# Side-chain edits in an antibody Fv designed against a Pseudomonas SMI1/KNR4 family protein

The target is an SMI1/KNR4 family protein from Pseudomonas: MSKTRVIGTTLSAIASAEKELNRTFPTSFSRWLLANNGRSLGGLVVFPVFDSRDPRKTWDSIVRNYTSGWQAWLENFSQLPERFAPLLPFAEFGTGDYYCFDYDAQGASGEPAVVLWDHETGSARRFADDFEQWLSSVDPAP

The starting Fv, with VH and VL each numbered sequentially, is: VH: EVTLKESGPALVKPTQTLTLTCTFSGFLIISPFDGLGWIRQPPGKALEWLANIYLEDVKAYNPSLKNRLTISKDTSKNQVVLTMTNMDPVDTATYYCARLGILSYDVWGQGTMVTVSS VL: DIQMTQSPSSLSASVGDRVTITCLASEDIRFFLAWYQQKPGKAPKLLIYAASKLQSGVPSRFSGSGSGTDYTLTISSLQPEDFATYYCQQNKDISFTFGGGTKVEIK

Co-folded model of the target and the binder:
């Protein structure tokens, strides 16, 4: 039994992930990661940033998913690379679809909108104005 | 040019500790998910993953062997060392060192055969 | 950890045949899968990574497909140099797992 587990993450781990992705995370997502990195939301997998203090729980990171599985989907829809360029997948639900930040779209907060990307068509539809609204939709109070 | 070479004893007695060294050249480990690993293969049997070591001294071990394995690296010598305690005849295998790149073992050493017998 | 069940364990085929090898993961591995070829007395050689991407220098007759828990390696027209043992391997988890192998033999 582990005596202590790492809860959340650090600004340094977030900055490292942002550097590897060449993207700045939405501020609301960074706040969530600081307190909740690696937390399950029922059947949803919200990709963590890698944190070497808990490599097992943070192995399935946003960076790994972007650089591996996401690239495989881009090749399947290679005629439309511009549709994928603004998207950063940050969560999935076991269907093959992804929730993504859309860096070409903004909500009222000025943060990237959240879209739901469909693996069968390669299309995305707007789901929420930003991460905070998305989180309220998928993790409502009991 | 990327190279990997395993070295260590060809024969080990039961209960002894095996120490294997992988000497590598021609690449740098610069991403957190790049590294080196050890894989073994008993004669006529399947590949079995043993351990990986990554950039920030992050280590992972086969759970069934975790209490017997230690992996370490000496980047000044371009070496990764695997230690396996309490060797048994069932541990007789070819032991491979391999580079972990792009989530997969893309370069392998030639392997070193280790026989465990009295 | 994640178990990989590879089938068949062996098969016999002729030059020119289409060969299909499958791997089942015990849980969704989201394309974190590689395929290796191993000839007798040699180290394994990476064929495919990220489930479907061909490693540099690998002939186009090799292809990988699948998603979720089910993955397939296909050799579209078997050549004499393709008689070997093939292994899948998941890297979804920090603890890696190989499949049991599939030996492809001359019929």
């Amino acid at each position: 039994m582990s005596k202590t587990r790492v809860i959340g993450t650090t600004l340094s781990a977030i900055a490292s992930a942002e550097k590897e992705l060449n993207r700045t995370f939405p501020t609301s997502f960074s706040r969530w990661l600081l307190a909740n990195n690696g937390r399950s939301l029922g059947g949803l997998v919200v990709f963590p940033v890698f944190d070497s203090r808990d490599p097992r729980k943070t192995w399935d990171s946003i960076v790994r998913n972007y650089t591996s599985g996401w690239q495989a989907w881009l090749e399947n829809f290679s005629q439309l690379p511009e549709r994928f360029a603004p998207l950063l997948p940050f969560a999935e639900f076991g269907t093959g679809d992804y929730y993504c930040f859309d860096y070409d779209a903004q909500g009222a907060s000025g943060e990237p909108a959240v879209v739901l990307w469909d693996h069968e068509t390669g299309s995305a539809r707007r789901f929420a104005d930003d991460f905070e609204q998305w989180l309220s939709s998928v993790d409502p109070a009991p | 040019e990327v190279t990997l070479k395993e070295s260590g004893p060809a024969l080990v007695k039961p209960t002894q500790t095996l120490t294997l060294t992988c000497t590598f050249s021609g690449f740098l480990i610069i991403s957190p998910f790049d590294g080196l690993g050890w894989i073994r293969q008993p004669p006529g049997k399947a590949l079995e993953w043993l351990a990986n070591i990554y950039l920030e001294d992050v280590k992972a071990y086969n759970p069934s062997l975790k209490n017997r394995l230690t992996i370490s690296k000496d980047t000044s010598k371009n070496q990764v060392v695997l230690t396996m305690t309490n060797m048994d005849p069932v541990d007789t295998a070819t032991y491979y060192c391999a580079r972990l790149g792009i989530l997969s073992y893309d370069v392998w050493g030639q392997g070193t055969m280790v026989t465990v017998s009295s | 950890d994640i178990q990989m069940t590879q089938s068949p364990s062996s098969l016999s085929a002729s030059v020119g045949d289409r060969v299909t090898i499958t791997c089942l993961a015990s849980e969704d591995i989201r394309f974190f899968l590689a395929w290796y070829q191993q000839k007798p007395g040699k180290a394994p050689k990476l064929l495919i990574y990220a489930a479907s991407k061909l490693q540099s220098g690998v002939p186009s007759r090799f292809s990988g497909s699948g998603s979720g828990t089910d993955y397939t390696l296909t050799i579209s027209s078997l050549q004499p140099e393709d008689f070997a043992t093939y292994y899948c391997q998941q890297n979804k988890d920090i603890s890696f797992t190989f499949g049991g192998g599939t030996k492809v033999e001359i019929k």

All structures and outcomes here come from computational prediction, not from measurement.

## VL R30N

VL R30N, compared with the starting baseline, is predicted to reduce affinity for the target sharply. In CDR-L1, the arginine forms salt bridges with target D60 and E92 and a hydrogen bond to N65. Asparagine is shorter and neutral, so it probably cannot serve this acidic patch, although the candidate cannot be placed reliably enough to read its contacts. The arginine stays.

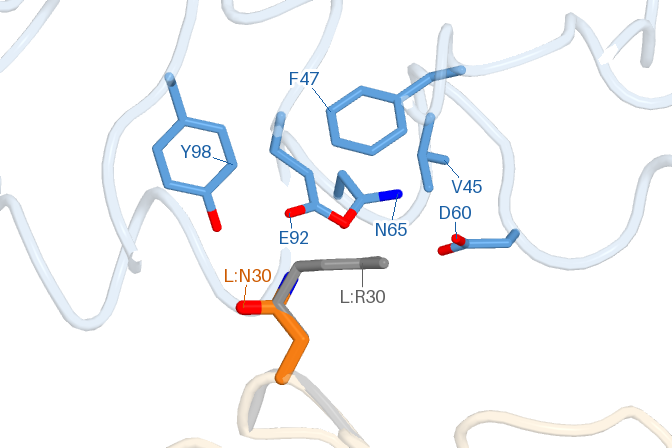
VL R30N laid onto the baseline pose, with the old side chain in gray, the new in orange, and target residues including D60, N65 and E92 in blue. The close-ups each come from a single predicted structure, whose polar contacts are dashed; some don't hold up in repeat predictions, and the text doesn't count them.

## VL I94L

Under VL I94L, the predicted affinity of this binder barely moves. Isoleucine at this CDR-L3 position rests against target P55, R56 and W59, and leucine meets the same residues. The surface appears indifferent to where an aliphatic side chain of this size branches. The baseline keeps isoleucine.

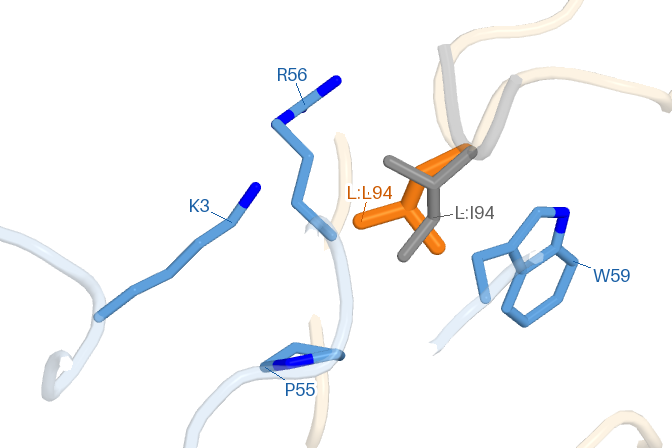
VL I94L beside target P55, R56 and W59.

## VL K53R

With VL K53R, modelled binding improves. The CDR-L2 lysine lies against target E75 and forms a salt bridge with it; arginine does the same and also reaches target Q71. Its broader guanidinium group may fit this helix a little more fully, though the added contact need not be decisive. This candidate becomes the baseline.

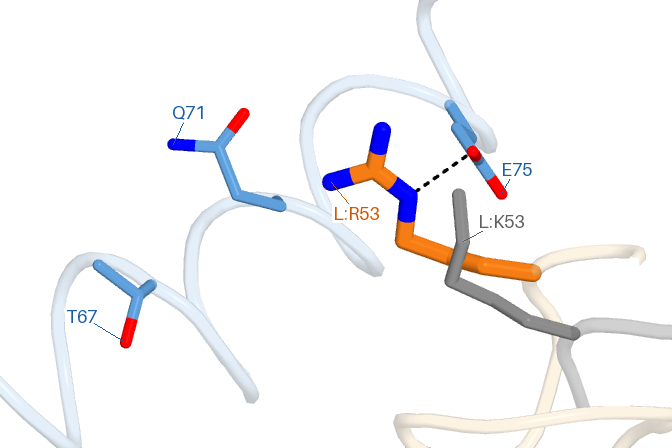
VL K53R with target T67, Q71 and E75.

## VL F32D

Relative to the new baseline, VL F32D is predicted to reduce affinity. The CDR-L1 phenylalanine lies across target R64, N65 and S68. Aspartate forms a salt bridge with R64 and a hydrogen bond to S68, but brings its negative charge close to target D60.

Nearby, VH L103, VL F31 and VL A50 lose contacts with target S68, while VH L103 and VL K92 gain contacts with target W59. Lost aromatic packing and charge repulsion plausibly outweigh the new interactions, and the edit is dropped.

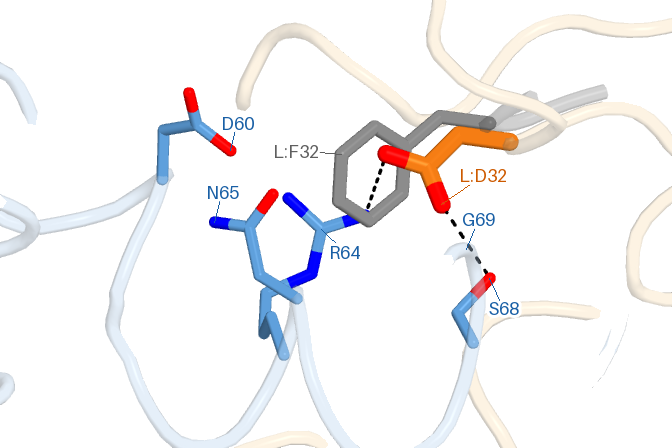
VL F32D among target D60, R64, N65 and S68.

## VL F32G

Under VL F32G, computed affinity moves downward. Without the ring, the position only grazes target R64 and S68. Packing is also lost between VH L103 and target S68 and between VL R53 and target E75, although VH L103, VL K92 and VL D93 gain contacts with target W59. Since glycine introduces no charge, the missing ring is the likeliest cost shared with aspartate. Phenylalanine is retained.

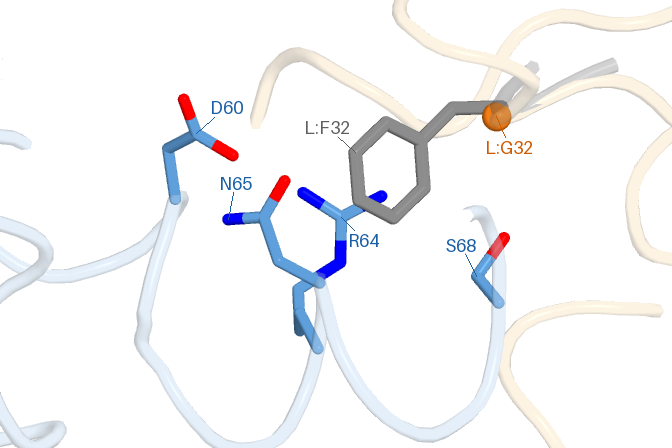
VL F32G with target D60, R64, N65 and S68.

## VL S95L

With VL S95L, binding is predicted to improve. The CDR-L3 serine hydrogen-bonds to target R56, whereas leucine packs against that residue, and VL D1 in the framework gains a salt bridge to it. Arginine has a nonpolar stem as well as a charged tip, and the new arrangement may make use of both. The edit joins VL K53R in the baseline.

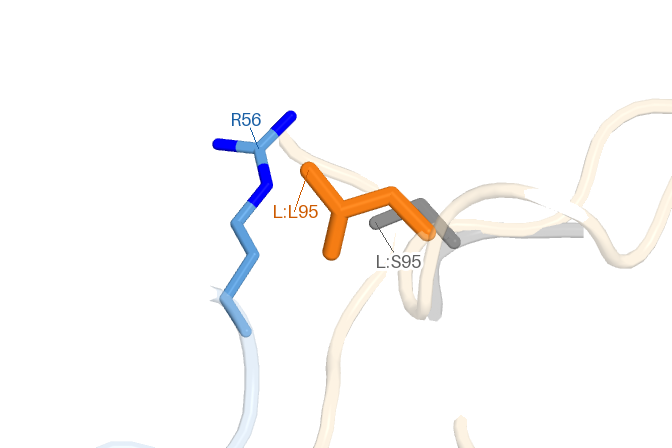
VL S95L next to target R56.

## VH I102V

VH I102V is expected to leave affinity close to that of the baseline. The CDR-H3 isoleucine touches target T67, while valine, one carbon smaller, makes no consistent contact with the target. The interaction with T67 therefore seems to contribute little. The edit is not carried forward.

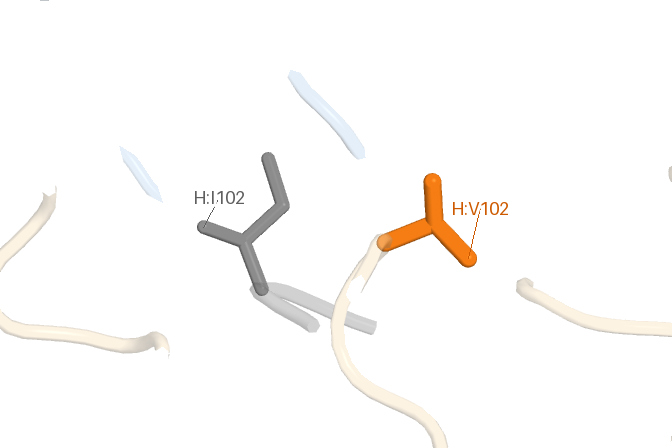
VH I102V, with the old binder laid onto the new pose and no target residue near enough to draw.

## VL I94Y

Under VL I94Y, modelled affinity falls. Tyrosine still meets target P55, R56 and W59, but VL D1 loses its salt bridge to R56, VL R30 its packing against target E92, and VL K92 its packing against target D60. Given that leucine is tolerated, the bulky, rigid ring may be shifting the surrounding interface. Isoleucine remains.

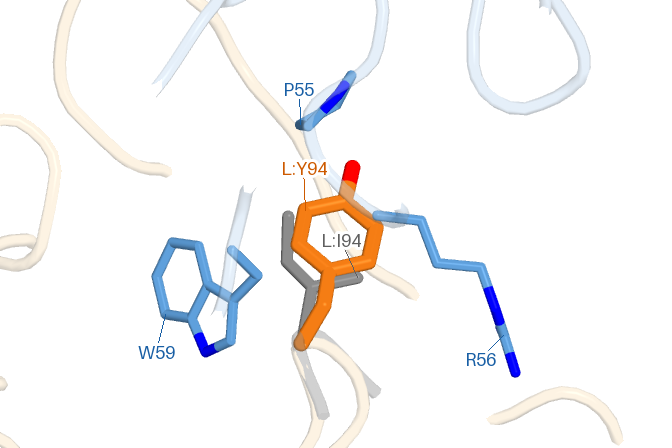
VL I94Y against target P55, R56 and W59.

## VL I94M

With VL I94M, predicted binding holds about steady. Methionine covers target P55, R56 and W59 as isoleucine does. Together with the leucine and tyrosine candidates, this suggests a site that accepts medium-sized nonpolar side chains more readily than a large aromatic one. The baseline is unchanged.

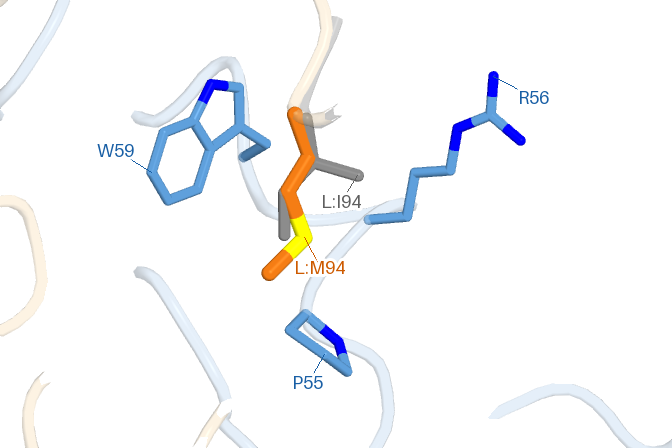
VL I94M beside target P55, R56 and W59.

## VH G101A

VH G101A is predicted to roughly preserve affinity for the target. Neither glycine nor alanine at this CDR-H3 position makes lasting contact with the target, and the loop apparently accommodates the added methyl group without benefit or penalty. Glycine is kept.

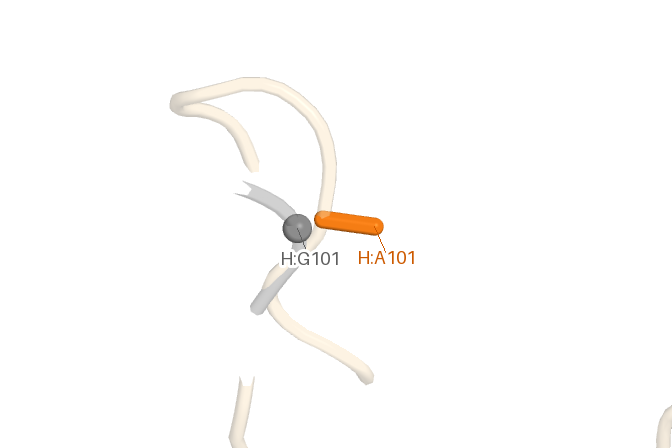
VH G101A, with no target residue close enough to show.

## VH Y105F

Under VH Y105F, computed affinity stays about where it is. The edit removes a hydroxyl group from CDR-H3 while keeping the aromatic ring. Neither residue consistently engages the target, which fits the lack of effect, and the baseline retains tyrosine.

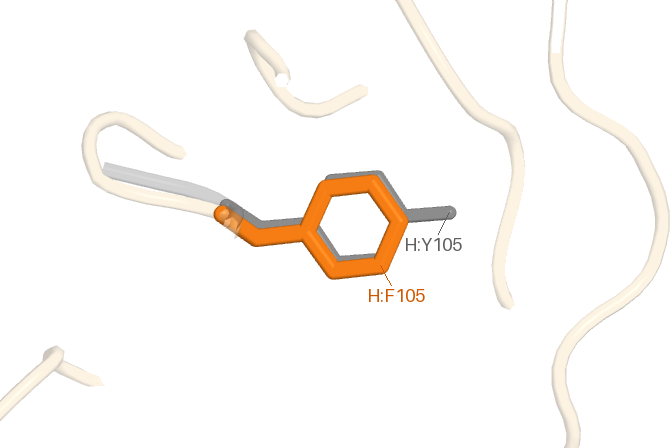
VH Y105F, with no target residue within drawing range.

## VL R53K

With VL R53K, modelled binding is essentially unchanged. Returning to lysine gives up the packing against target Q71 and E75 but keeps the salt bridge to E75. The reversal thus does not mirror the earlier gain from arginine. The baseline now includes VL S95L, but the contacts do not explain the discrepancy, so any advantage of arginine over lysine is uncertain. Arginine stays in place.

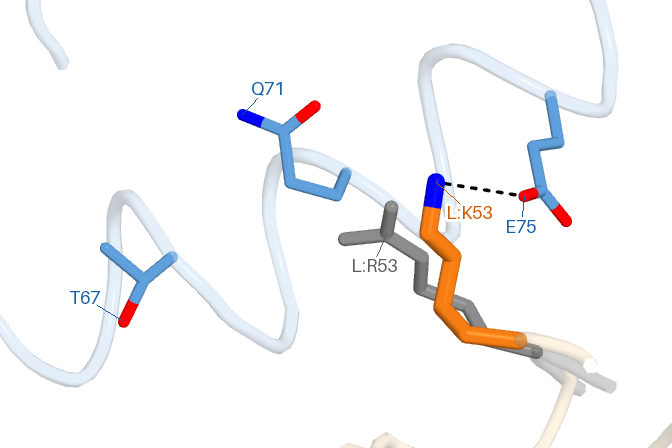
VL R53K near target T67, Q71 and E75.

## VL N91D

VL N91D, compared with the baseline, is predicted to enhance affinity. The CDR-L3 asparagine has backbone hydrogen bonds with target W59 and R64, and a further hydrogen bond to R64. Aspartate keeps the backbone interactions and forms a salt bridge with R64; elsewhere, VH P32 comes to rest against target E20. The gain probably comes from adding a complementary charge with almost no change in shape. The edit is carried forward.

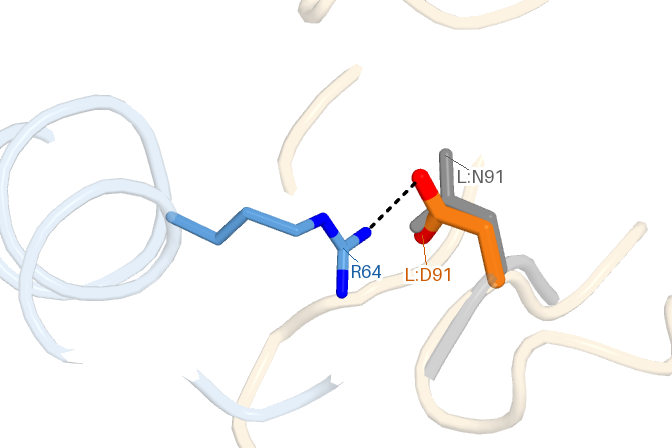
VL N91D with target R64.

## VH Y54L

Under VH Y54L, expected affinity hardly shifts. Both tyrosine and leucine at this CDR-H2 position lie against target W59, so an aromatic ring seems unnecessary here. VL S52 gains a hydrogen bond to target E75 and VL K92 a salt bridge with target D60, without evident net benefit. Tyrosine is retained.

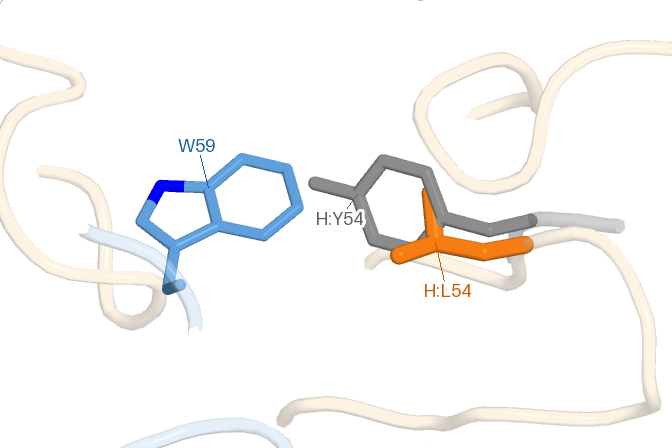
VH Y54L beside target W59.

## VH P32D

With VH P32D, computed binding remains much the same. The CDR-H1 proline touches target E20 and F50. Aspartate keeps the F50 contact and exchanges the other for a hydrogen bond to target S16. These changes may offset each other, or may simply matter little. The baseline keeps proline.

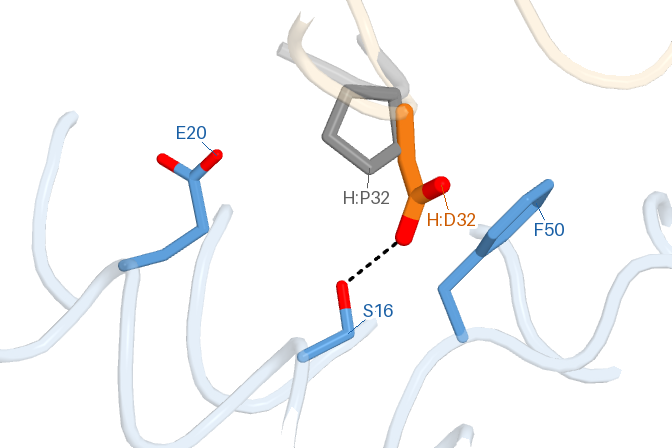
VH P32D with target S16, E20 and F50.

## VL K92D

VL K92D is predicted to reduce affinity severely. The CDR-L3 lysine lies against target D60, and its replacement leaves no dependable model of the complex. Charge reversal is the probable cause, since in the baseline pose it would set a carboxylate near D60, in a loop already carrying VL D91 and D93. The edit is discarded.

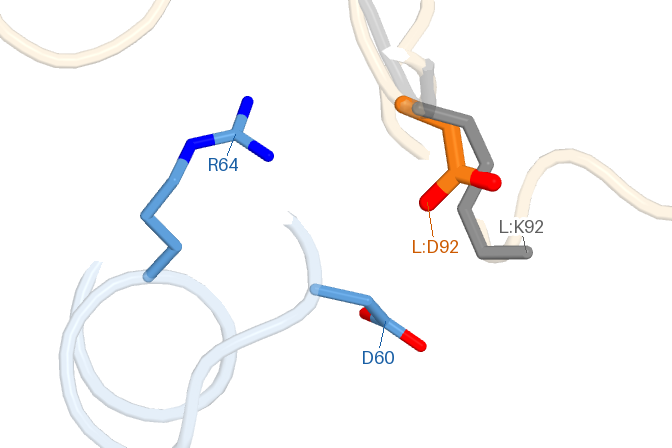
VL K92D laid onto the baseline pose, with target D60 and R64.

## VH I30L

Under VH I30L, predicted affinity shows no appreciable movement. Isoleucine and leucine at this CDR-H1 position each only brush target E20, so the change in branching presumably has little to act on. The baseline stands.

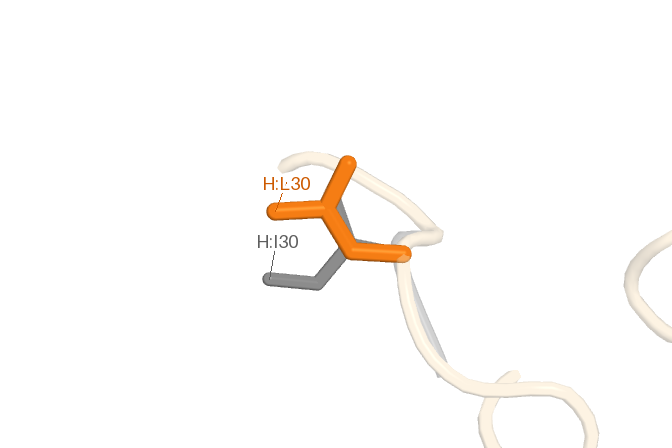
VH I30L, with no target residue near enough to be drawn.

## VL K53R + N91D + S95L

The best design overall carries VL K53R + N91D + S95L. It has a confidently modelled interface and is predicted to bind far better than the starting Fv.

Its sequence is: VH: EVTLKESGPALVKPTQTLTLTCTFSGFLIISPFDGLGWIRQPPGKALEWLANIYLEDVKAYNPSLKNRLTISKDTSKNQVVLTMTNMDPVDTATYYCARLGILSYDVWGQGTMVTVSS VL: DIQMTQSPSSLSASVGDRVTITCLASEDIRFFLAWYQQKPGKAPKLLIYAASRLQSGVPSRFSGSGSGTDYTLTISSLQPEDFATYYCQQDKDILFTFGGGTKVEIK

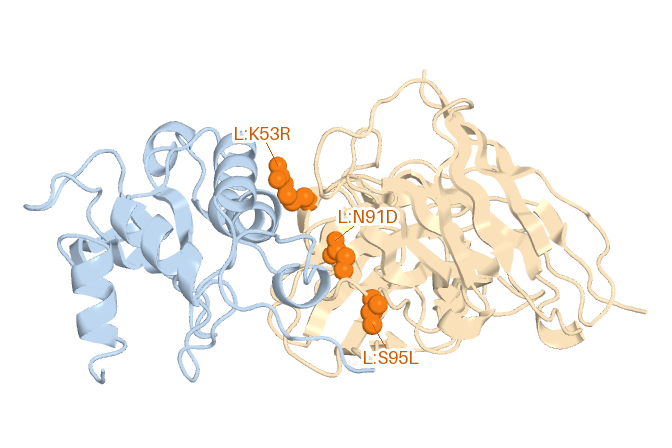
The whole final complex, with the target in pale blue, the binder in pale orange and the side chains of VL K53R + N91D + S95L as orange spheres.

The predictions favor a binder whose VL loops match the target's charges locally. Acidic sites call for basic side chains: VL R30 at target D60 and E92, VL K92 beside D60, and arginine or lysine at VL 53 opposite target E75. Basic sites are met by acids, with VL D91 at target R64 and VL D1 and D93 at target R56, although the latter positions are not tested by edits.

Around these charges, the predictions favor a phenylalanine ring at VL 32 over target R64, N65 and S68, a medium-sized nonpolar residue at VL 94 against target P55, R56 and W59, and leucine over serine at VL 95. VH F33, VL F31 and VL F96 supply further aromatic packing of untested importance, while the VH positions examined tolerate their edits without gain.

The changes to avoid, on this computed evidence, are removing the long cationic side chain at VL 30, stripping the ring from VL 32, enlarging VL 94 to tyrosine and placing an acid near target D60. Charge has to be positioned precisely: aspartate is favored at VL 91, where it meets target R64, and strongly disfavored one residue along at VL 92.